Designing a minibinder against a thioredoxin-like protein

How can a small protein cover exposed hydrophobic side chains while also accommodating the charges and backbone polar groups beside them? That is the problem posed by this site on a thioredoxin-like fold domain-containing protein from the PVC group.

Target sequence: MRKIQVLGAGCSKCRTLAANAEQAVTDAGVEGEVVKVQEIADILAFDGVRALPALAVDGEVKACGRVLSPDEIRKLIG

Starting binder, 84 residues: NNLSEKDRKKVLILLEAIRDALKDDDPAVGIRFAVRAFDYIKGLVKNVDPELADKIEYLIDRENDPSFIDDALDLADEIKKIYQ

Backbone model:
């Protein structure tokens, strides 16, 4: 099972990114869980976080500072 | 400057995140995040800039004041000038 971590404040950008990640998991046909990471120390524990929101796949940061489309996320998890 | 490069980068990341959160469409969520992010910054700077840490604590204590968002954005800009 894949873990997709959405790192951020929980504001609209983070909610949209999480929704797009949920759609991407559905579109890719993989078993996956979207997890929101909103505690500051937990966010900063990820290597390579340079801006928020950020998206990580199985603990590895793949993108920072933008709201990825479902298609972009599907390509990262597929 | 008195912070490690790693801590300076954390401060700058959090300041931009604070600005974005406070300008978002859900101010209660934004204020909650800003308070936690500022508290983290306070911990990073308290031993090297205790006056700044006191300013941050004073801001956090006023999270329910109607001026909080404006004061928080002003303080974030002040801290950015120090560490950018």
């Amino acid at each position: 099972m894949r873990k997709i971590q959405v790192l951020g404040a929980g504001c609209s950008k983070c909610r949209t990114l999480a929704a797009n990640a949920e759609q991407a998991v559905t579109d890719a046909g993989v078993e996956g869980e979207v997890v929101k990471v909103q505690e500051i120390a937990d966010i900063l524990a990820f290597d390579g976080v340079r801006a928020l929101p950020a998206l990580a796949v199985d603990g590895e940061v793949k993108a920072c500072g933008r709201v990825l489309s479902p298609d972009e996320i599907r390509k990262l998890i597929g | 400057n008195n912070l490690s490069e790693k801590d300076r980068k954390k401060v700058l990341i959090l300041l931009e995140a604070i600005r974005d959160a406070l300008k978002d469409d859900d101010p209660a969520v934004g204020i909650r995040f800003a308070v936690r992010a500022f508290d983290y910054i306070k911990g990073l700077v308290k031993n090297v800039d205790p006056e700044l840490a006191d300013k941050i604590e004073y801001l956090i204590d006023r999270e329910n004041d109607p001026s909080f968002i404006d004061d928080a954005l002003d303080l974030a800009d002040e801290i950015k000038k120090i560490y950018q």

Target residues are always identified as such; all others belong to the binder. At the start, the binder's first two helices meet target Ile40, Leu44 and Leu52, and the loop between them reaches target Cys11, Ser12 and Arg15. Each trial mutates the incumbent, the best design so far, and is judged against it. All structures and outcomes here come from computer prediction rather than experiment.

1. What follows from leucine in place of Ala37 and methionine in place of Tyr40? The pair is predicted to weaken binding greatly. In the incumbent's second helix, Tyr40 rests against target Ile40, Ala41 and Leu44, while Ala37 grazes target Ile40. The mutant cannot be placed reliably, so loss of the ring and crowding by leucine are only possible causes.

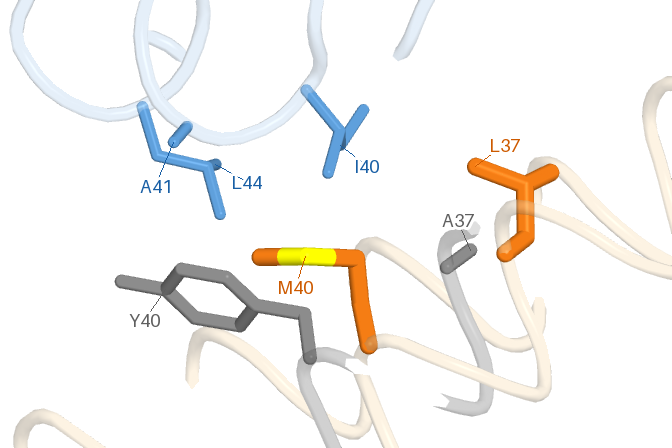
Methionine in place of Tyr40 and leucine in place of Ala37, with old side chains gray, new ones orange, and target Ile40, Ala41 and Leu44 blue. The close-ups each come from a single predicted structure, whose polar contacts are dashed; the text counts only contacts that most of the models share.

2. How does the binder fare with leucine in place of Phe33 and isoleucine in place of Tyr40? Binding is predicted to be severely impaired. Phe33 ordinarily lies against target Ala9 and Ile40. No dependable arrangement emerges without the two rings, suggesting that hydrophobicity alone is not enough.

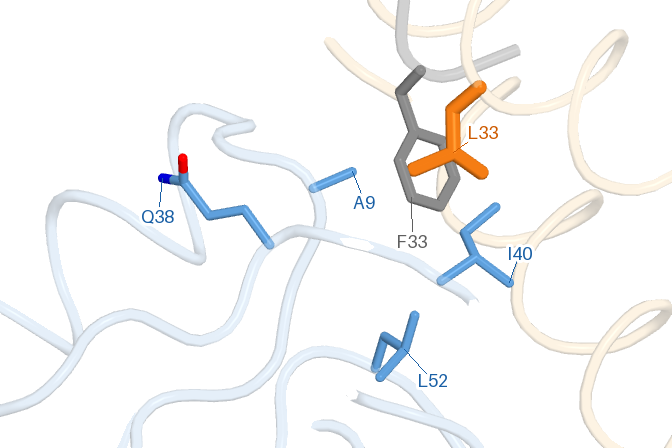
Leucine in place of Phe33, with target Ala9, Gln38, Ile40 and Leu52.

3. What about leucine in place of Asp24 and tryptophan in place of Phe33? This is predicted to weaken binding. Tryptophan keeps the old ring's partners, adds target Leu52 and hydrogen-bonds to the backbone of target Gln38. Leucine, however, gives up Asp24's contact with target Cys11 and its hydrogen bonds to the side chain and backbone of target Ser12, a loss that may outweigh those gains.

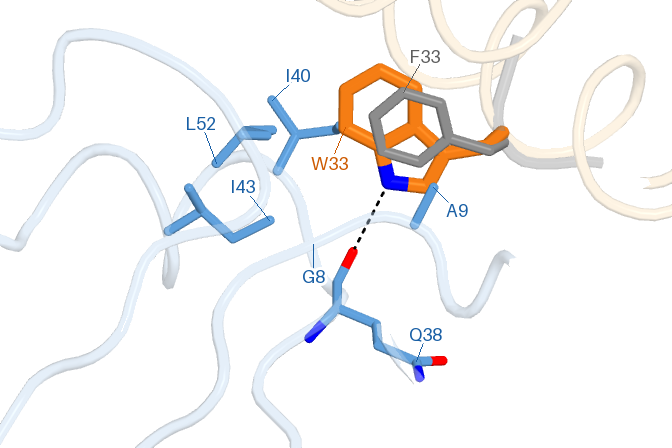
Tryptophan in place of Phe33, with target Ala9, Gln38, Ile40 and Leu52.

4. What happens with valine in place of Asp24 and glutamine in place of Asp26? A large weakening of binding is predicted. Gln26 hydrogen-bonds to target Arg15, which Asp26 only brushes, but Val24 merely skims target Cys11. Its nonpolar side chain cannot hydrogen-bond to target Ser12, which is plausibly the main cost.

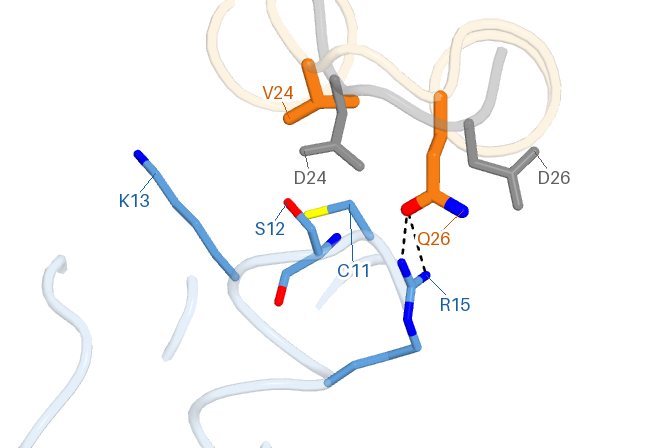
Valine in place of Asp24 and glutamine in place of Asp26, with target Cys11, Ser12, Lys13 and Arg15.

5. Does anything change with valine in place of Ala17 and glutamate in place of Asp24? The mutations are predicted to impair binding. Position 17 still meets target Leu52, and Phe33 gains target Ile43. Glu24 retains target Cys11 but loses target Ser12 despite keeping the charge, so aspartate's shorter reach seems to matter.

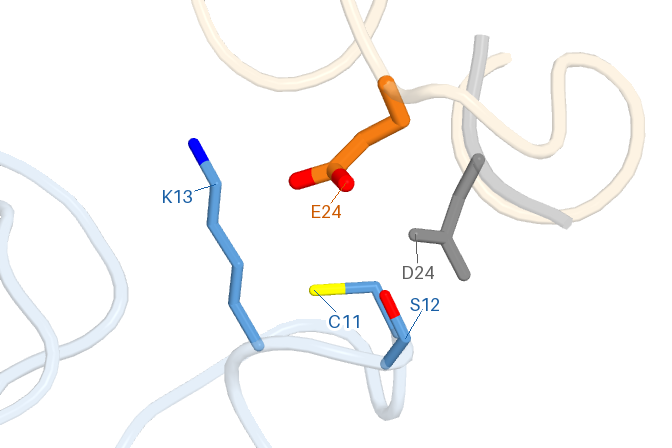
Glutamate in place of Asp24, with target Cys11, Ser12 and Lys13.

6. What does histidine do in place of both Asp25 and Arg36? It is predicted to weaken binding. The salt bridges from Asp25 to target Arg15 and from Arg36 to target Glu39 disappear, as does Ala17's contact with target Leu52. Mostly neutral histidine is probably a poor substitute for either charge.

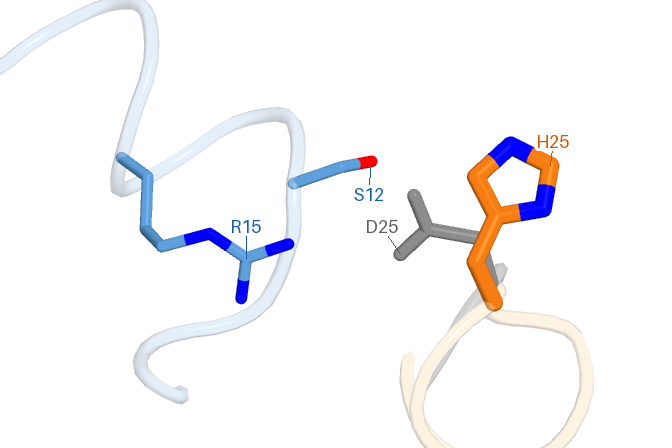
Histidine in place of Asp25, with target Ser12 and Arg15.

7. What comes of glutamine in place of Asp25 and methionine in place of Phe33? Binding is predicted to weaken. Uncharged Gln25 lets go of target Arg15, and Met33 trades target Ile40 for target Gly10. Contact with target Leu52 passes from Ala17 to Ile13, and Asp24 loses its bond to the side chain of target Ser12. Either mutation could be responsible.

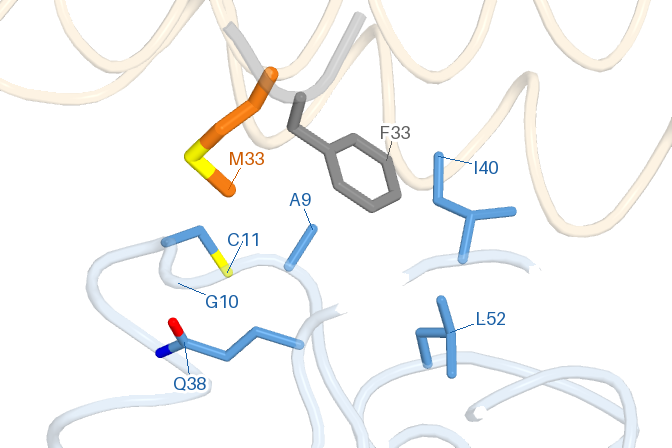
Methionine in place of Phe33, with target Ala9, Gly10, Ile40 and Leu52.

8. How do alanine in place of Val29 and tryptophan in place of Tyr40 compare with the incumbent? They are predicted to impair binding. Tryptophan keeps tyrosine's partners, but the shorter Ala29 loses target Cys11. Leu14 also parts from target Leu44, and Ala17 from target Leu52, perhaps because the first helix shifts.

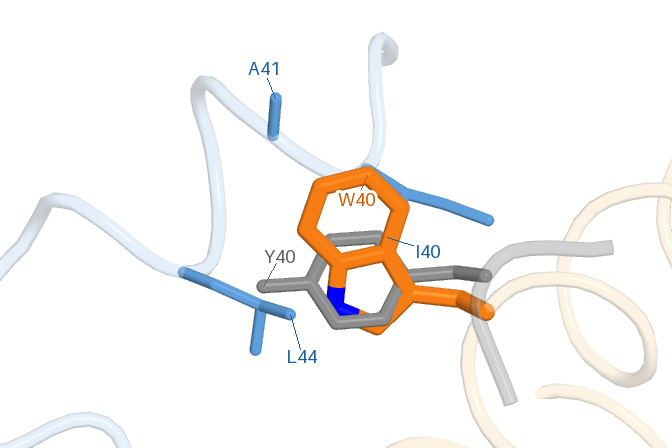
Tryptophan in place of Tyr40, with target Ile40, Ala41 and Leu44.

9. What results from tyrosine in place of Ile13 and valine in place of Phe33? The prediction is sharply weakened binding. The incumbent's Ile13 leans on target Arg50, and its Phe33 spans target Ala9 and Ile40. Enlarging one and shrinking the other may spoil the fit, but the mutant's placement is too uncertain to tell.

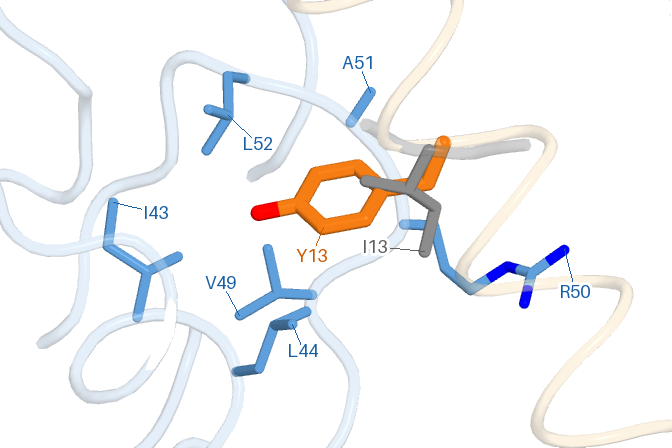
Tyrosine in place of Ile13, with target Val49, Arg50, Ala51 and Leu52.

10. And isoleucine in place of Ala21, with lysine in place of Ala37? These are predicted to impair binding greatly. Ala21 only grazes target Ala9 and Cys11, as Ala37 does target Ile40. There may be little room for these larger side chains, though no trustworthy complex is available to confirm it.

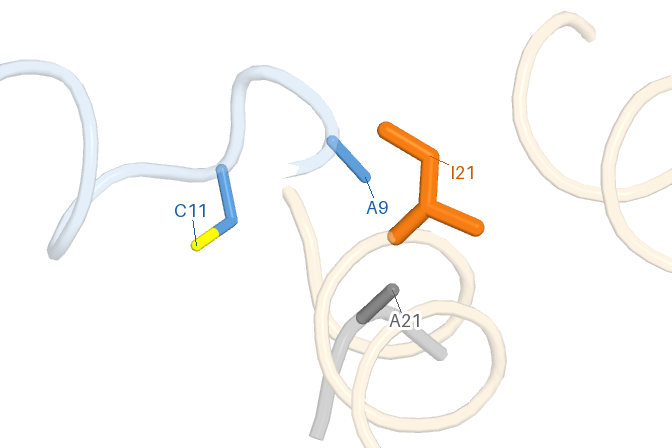
Isoleucine in place of Ala21, with target Ala9 and Cys11.

11. What happens with histidine in place of Lys10 and threonine in place of Val29? The pair is predicted to strengthen binding, and this design becomes the incumbent. His10 keeps the contact with target Leu44, and Thr29, shaped much like valine, keeps that with target Cys11. Asp26 gains a salt bridge to target Arg15, which may help, but neither mutation can be credited separately.

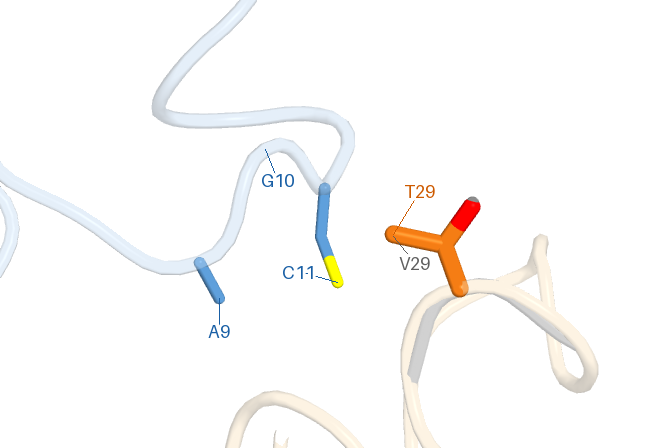
Threonine in place of Val29, with target Ala9, Gly10 and Cys11.

12. What about valine in place of His10 and glutamate in place of Ile13? Binding is predicted to weaken drastically. Val10 still meets target Leu44, but Glu13 abandons target Arg50 despite their opposite charges and only brushes target Val49. This suggests that position 13 supplies nonpolar packing. Arg36's bridge to target Glu39 and Tyr40's contact with target Ala41 also vanish.

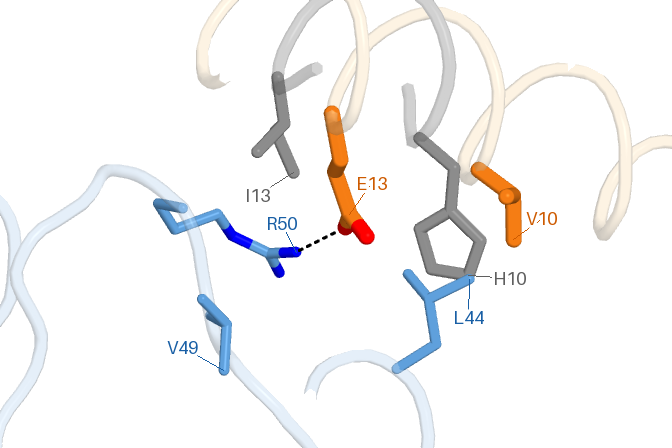
Glutamate in place of Ile13 and valine in place of His10, with target Leu44, Val49 and Arg50.

13. How does the binder respond to tyrosine in place of Leu14 and phenylalanine in place of Ala17? Severely impaired binding is predicted. Tyr14 retains target Ile40 and Leu44, while Phe17 extends beyond target Leu52 to target Ile43, Leu44 and Val49. Despite new backbone hydrogen bonds elsewhere, Ile13 loses target Arg50, Tyr40 loses target Ile40, and Asp24 loses its bond to the hydroxyl of target Ser12. The added bulk may push the binder out of position.

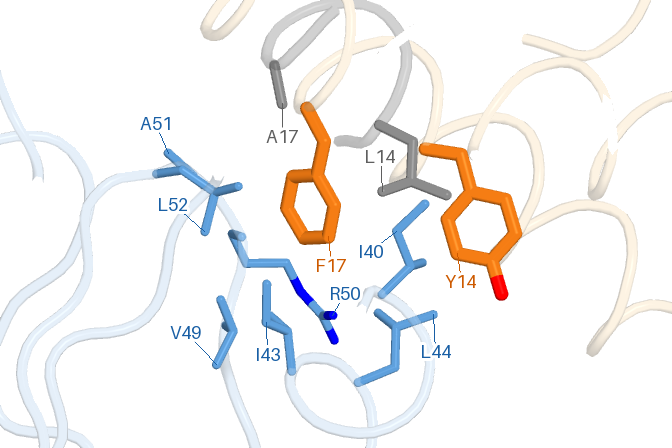
Phenylalanine in place of Ala17 and tyrosine in place of Leu14, with target Ile40, Ile43, Leu44, Val49 and Leu52.

14. What follows from isoleucine in place of Asp20 and valine in place of Tyr40? They are predicted to weaken binding greatly. Position 20 stays marginal, near target Lys13 and Leu52. Val40 holds target Ile40 but seems too short to cover target Ala41 and Leu44, and Arg36's bridge to target Glu39 breaks.

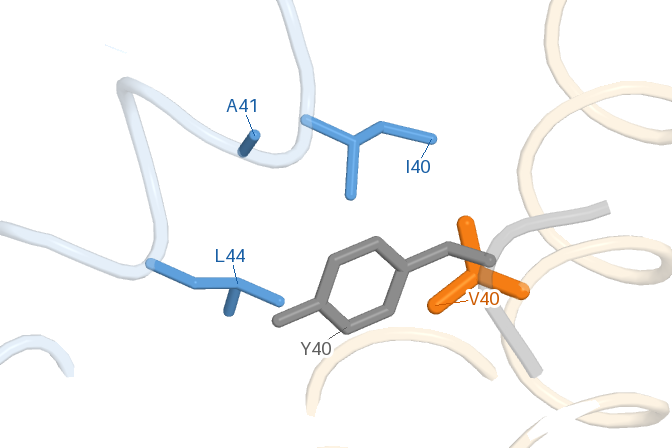
Valine in place of Tyr40, with target Ile40, Ala41 and Leu44.

15. What comes of leucine in place of Lys9 and lysine in place of Arg36? Binding is predicted to improve, and both mutations pass into the incumbent. Position 9 has no lasting target contact before or after, and Lys36 preserves the bridge to target Glu39, so their own contacts do not explain the gain. A new salt bridge from Asp20 to target Lys13 may contribute.

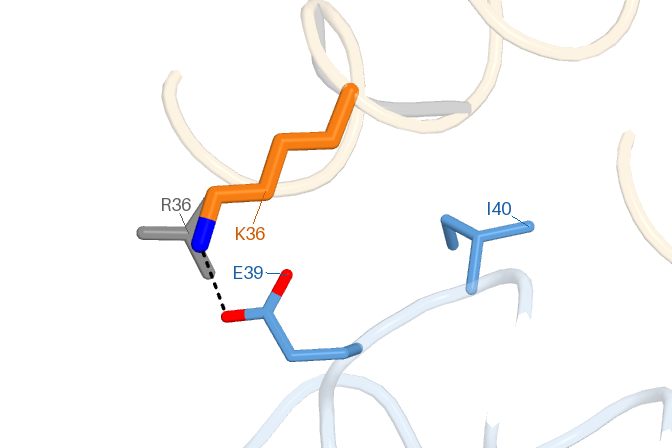
Lysine in place of Arg36, with target Glu39 and Ile40.

16. What is the effect of isoleucine in place of Thr29 and arginine in place of Lys36? The combination is predicted to impair binding. Thr29 by now only skims the target loop around its Cys11, and isoleucine does likewise. Arg36 bonds to the backbone of target Gln38 instead of pairing with target Glu39, while Asp24 loosens its hold on target Cys11 and Ser12. Arginine forms that salt bridge in earlier designs, so its behavior probably depends on context.

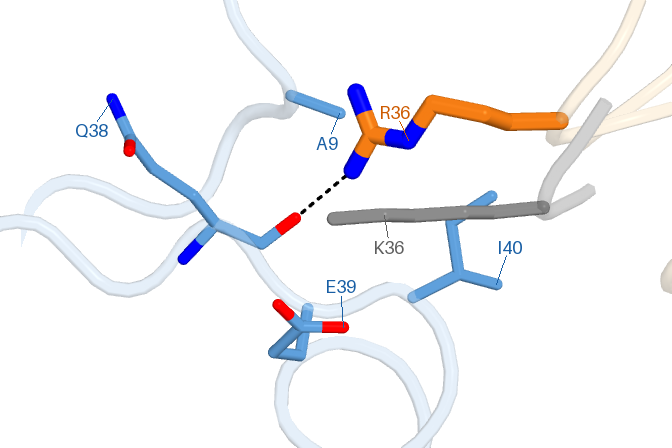
Arginine in place of Lys36, with target Ala9, Gln38, Glu39 and Ile40.

17. How do tryptophan in place of Thr29 and isoleucine in place of Ala37 fare? They are predicted to weaken binding sharply. Both turn glancing contacts into closer ones: Trp29 lies against target Ala9 and Cys11, hydrogen-bonding to the former's backbone, and Ile37 meets target Ile40. Yet Ala17 loses target Leu52, Asp20 its bridge to target Lys13, and Asp24 target Cys11, as though the larger side chains prop the interface open.

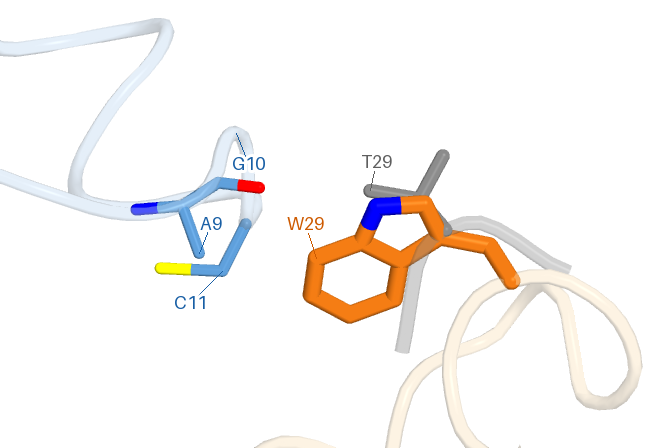
Tryptophan in place of Thr29, with target Ala9, Gly10 and Cys11.

The best design comes from trial 15 and carries leucine in place of Lys9, histidine in place of Lys10, threonine in place of Val29 and lysine in place of Arg36. Together these are predicted to strengthen binding greatly over the start, with a confidently modelled interface.

Final sequence: NNLSEKDRLHVLILLEAIRDALKDDDPATGIRFAVKAFDYIKGLVKNVDPELADKIEYLIDRENDPSFIDDALDLADEIKKIYQ

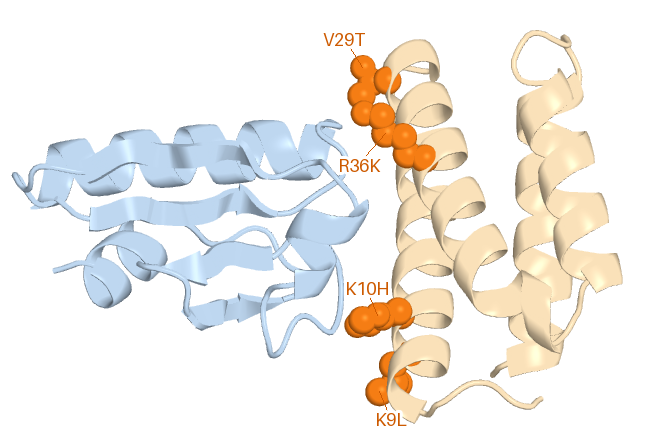
The final complex, with the target pale blue, the binder pale orange and side chains that differ from the start as orange spheres.

For this target, the predictions favor aromatic Phe33 and Tyr40, together with aliphatic Leu14, over the patch around target Ile40 and Leu44, with His10 alongside. They favor nonpolar Ile13 against target Arg50 and small Ala17 against target Leu52. Around this core, they favor aspartate at 24 to hydrogen-bond with target Ser12, and complementary charges: Asp20 for target Lys13, Asp25 for target Arg15 and Lys36 for target Glu39.

Because the mutations come in pairs, each preference is an inference. With that caution, the predictions argue against replacing Asp24, neutralizing the salt bridges, removing the rings at 33 and 40, or adding bulk at 17, 21, 29 and 37, where a new contact can come at the expense of established ones.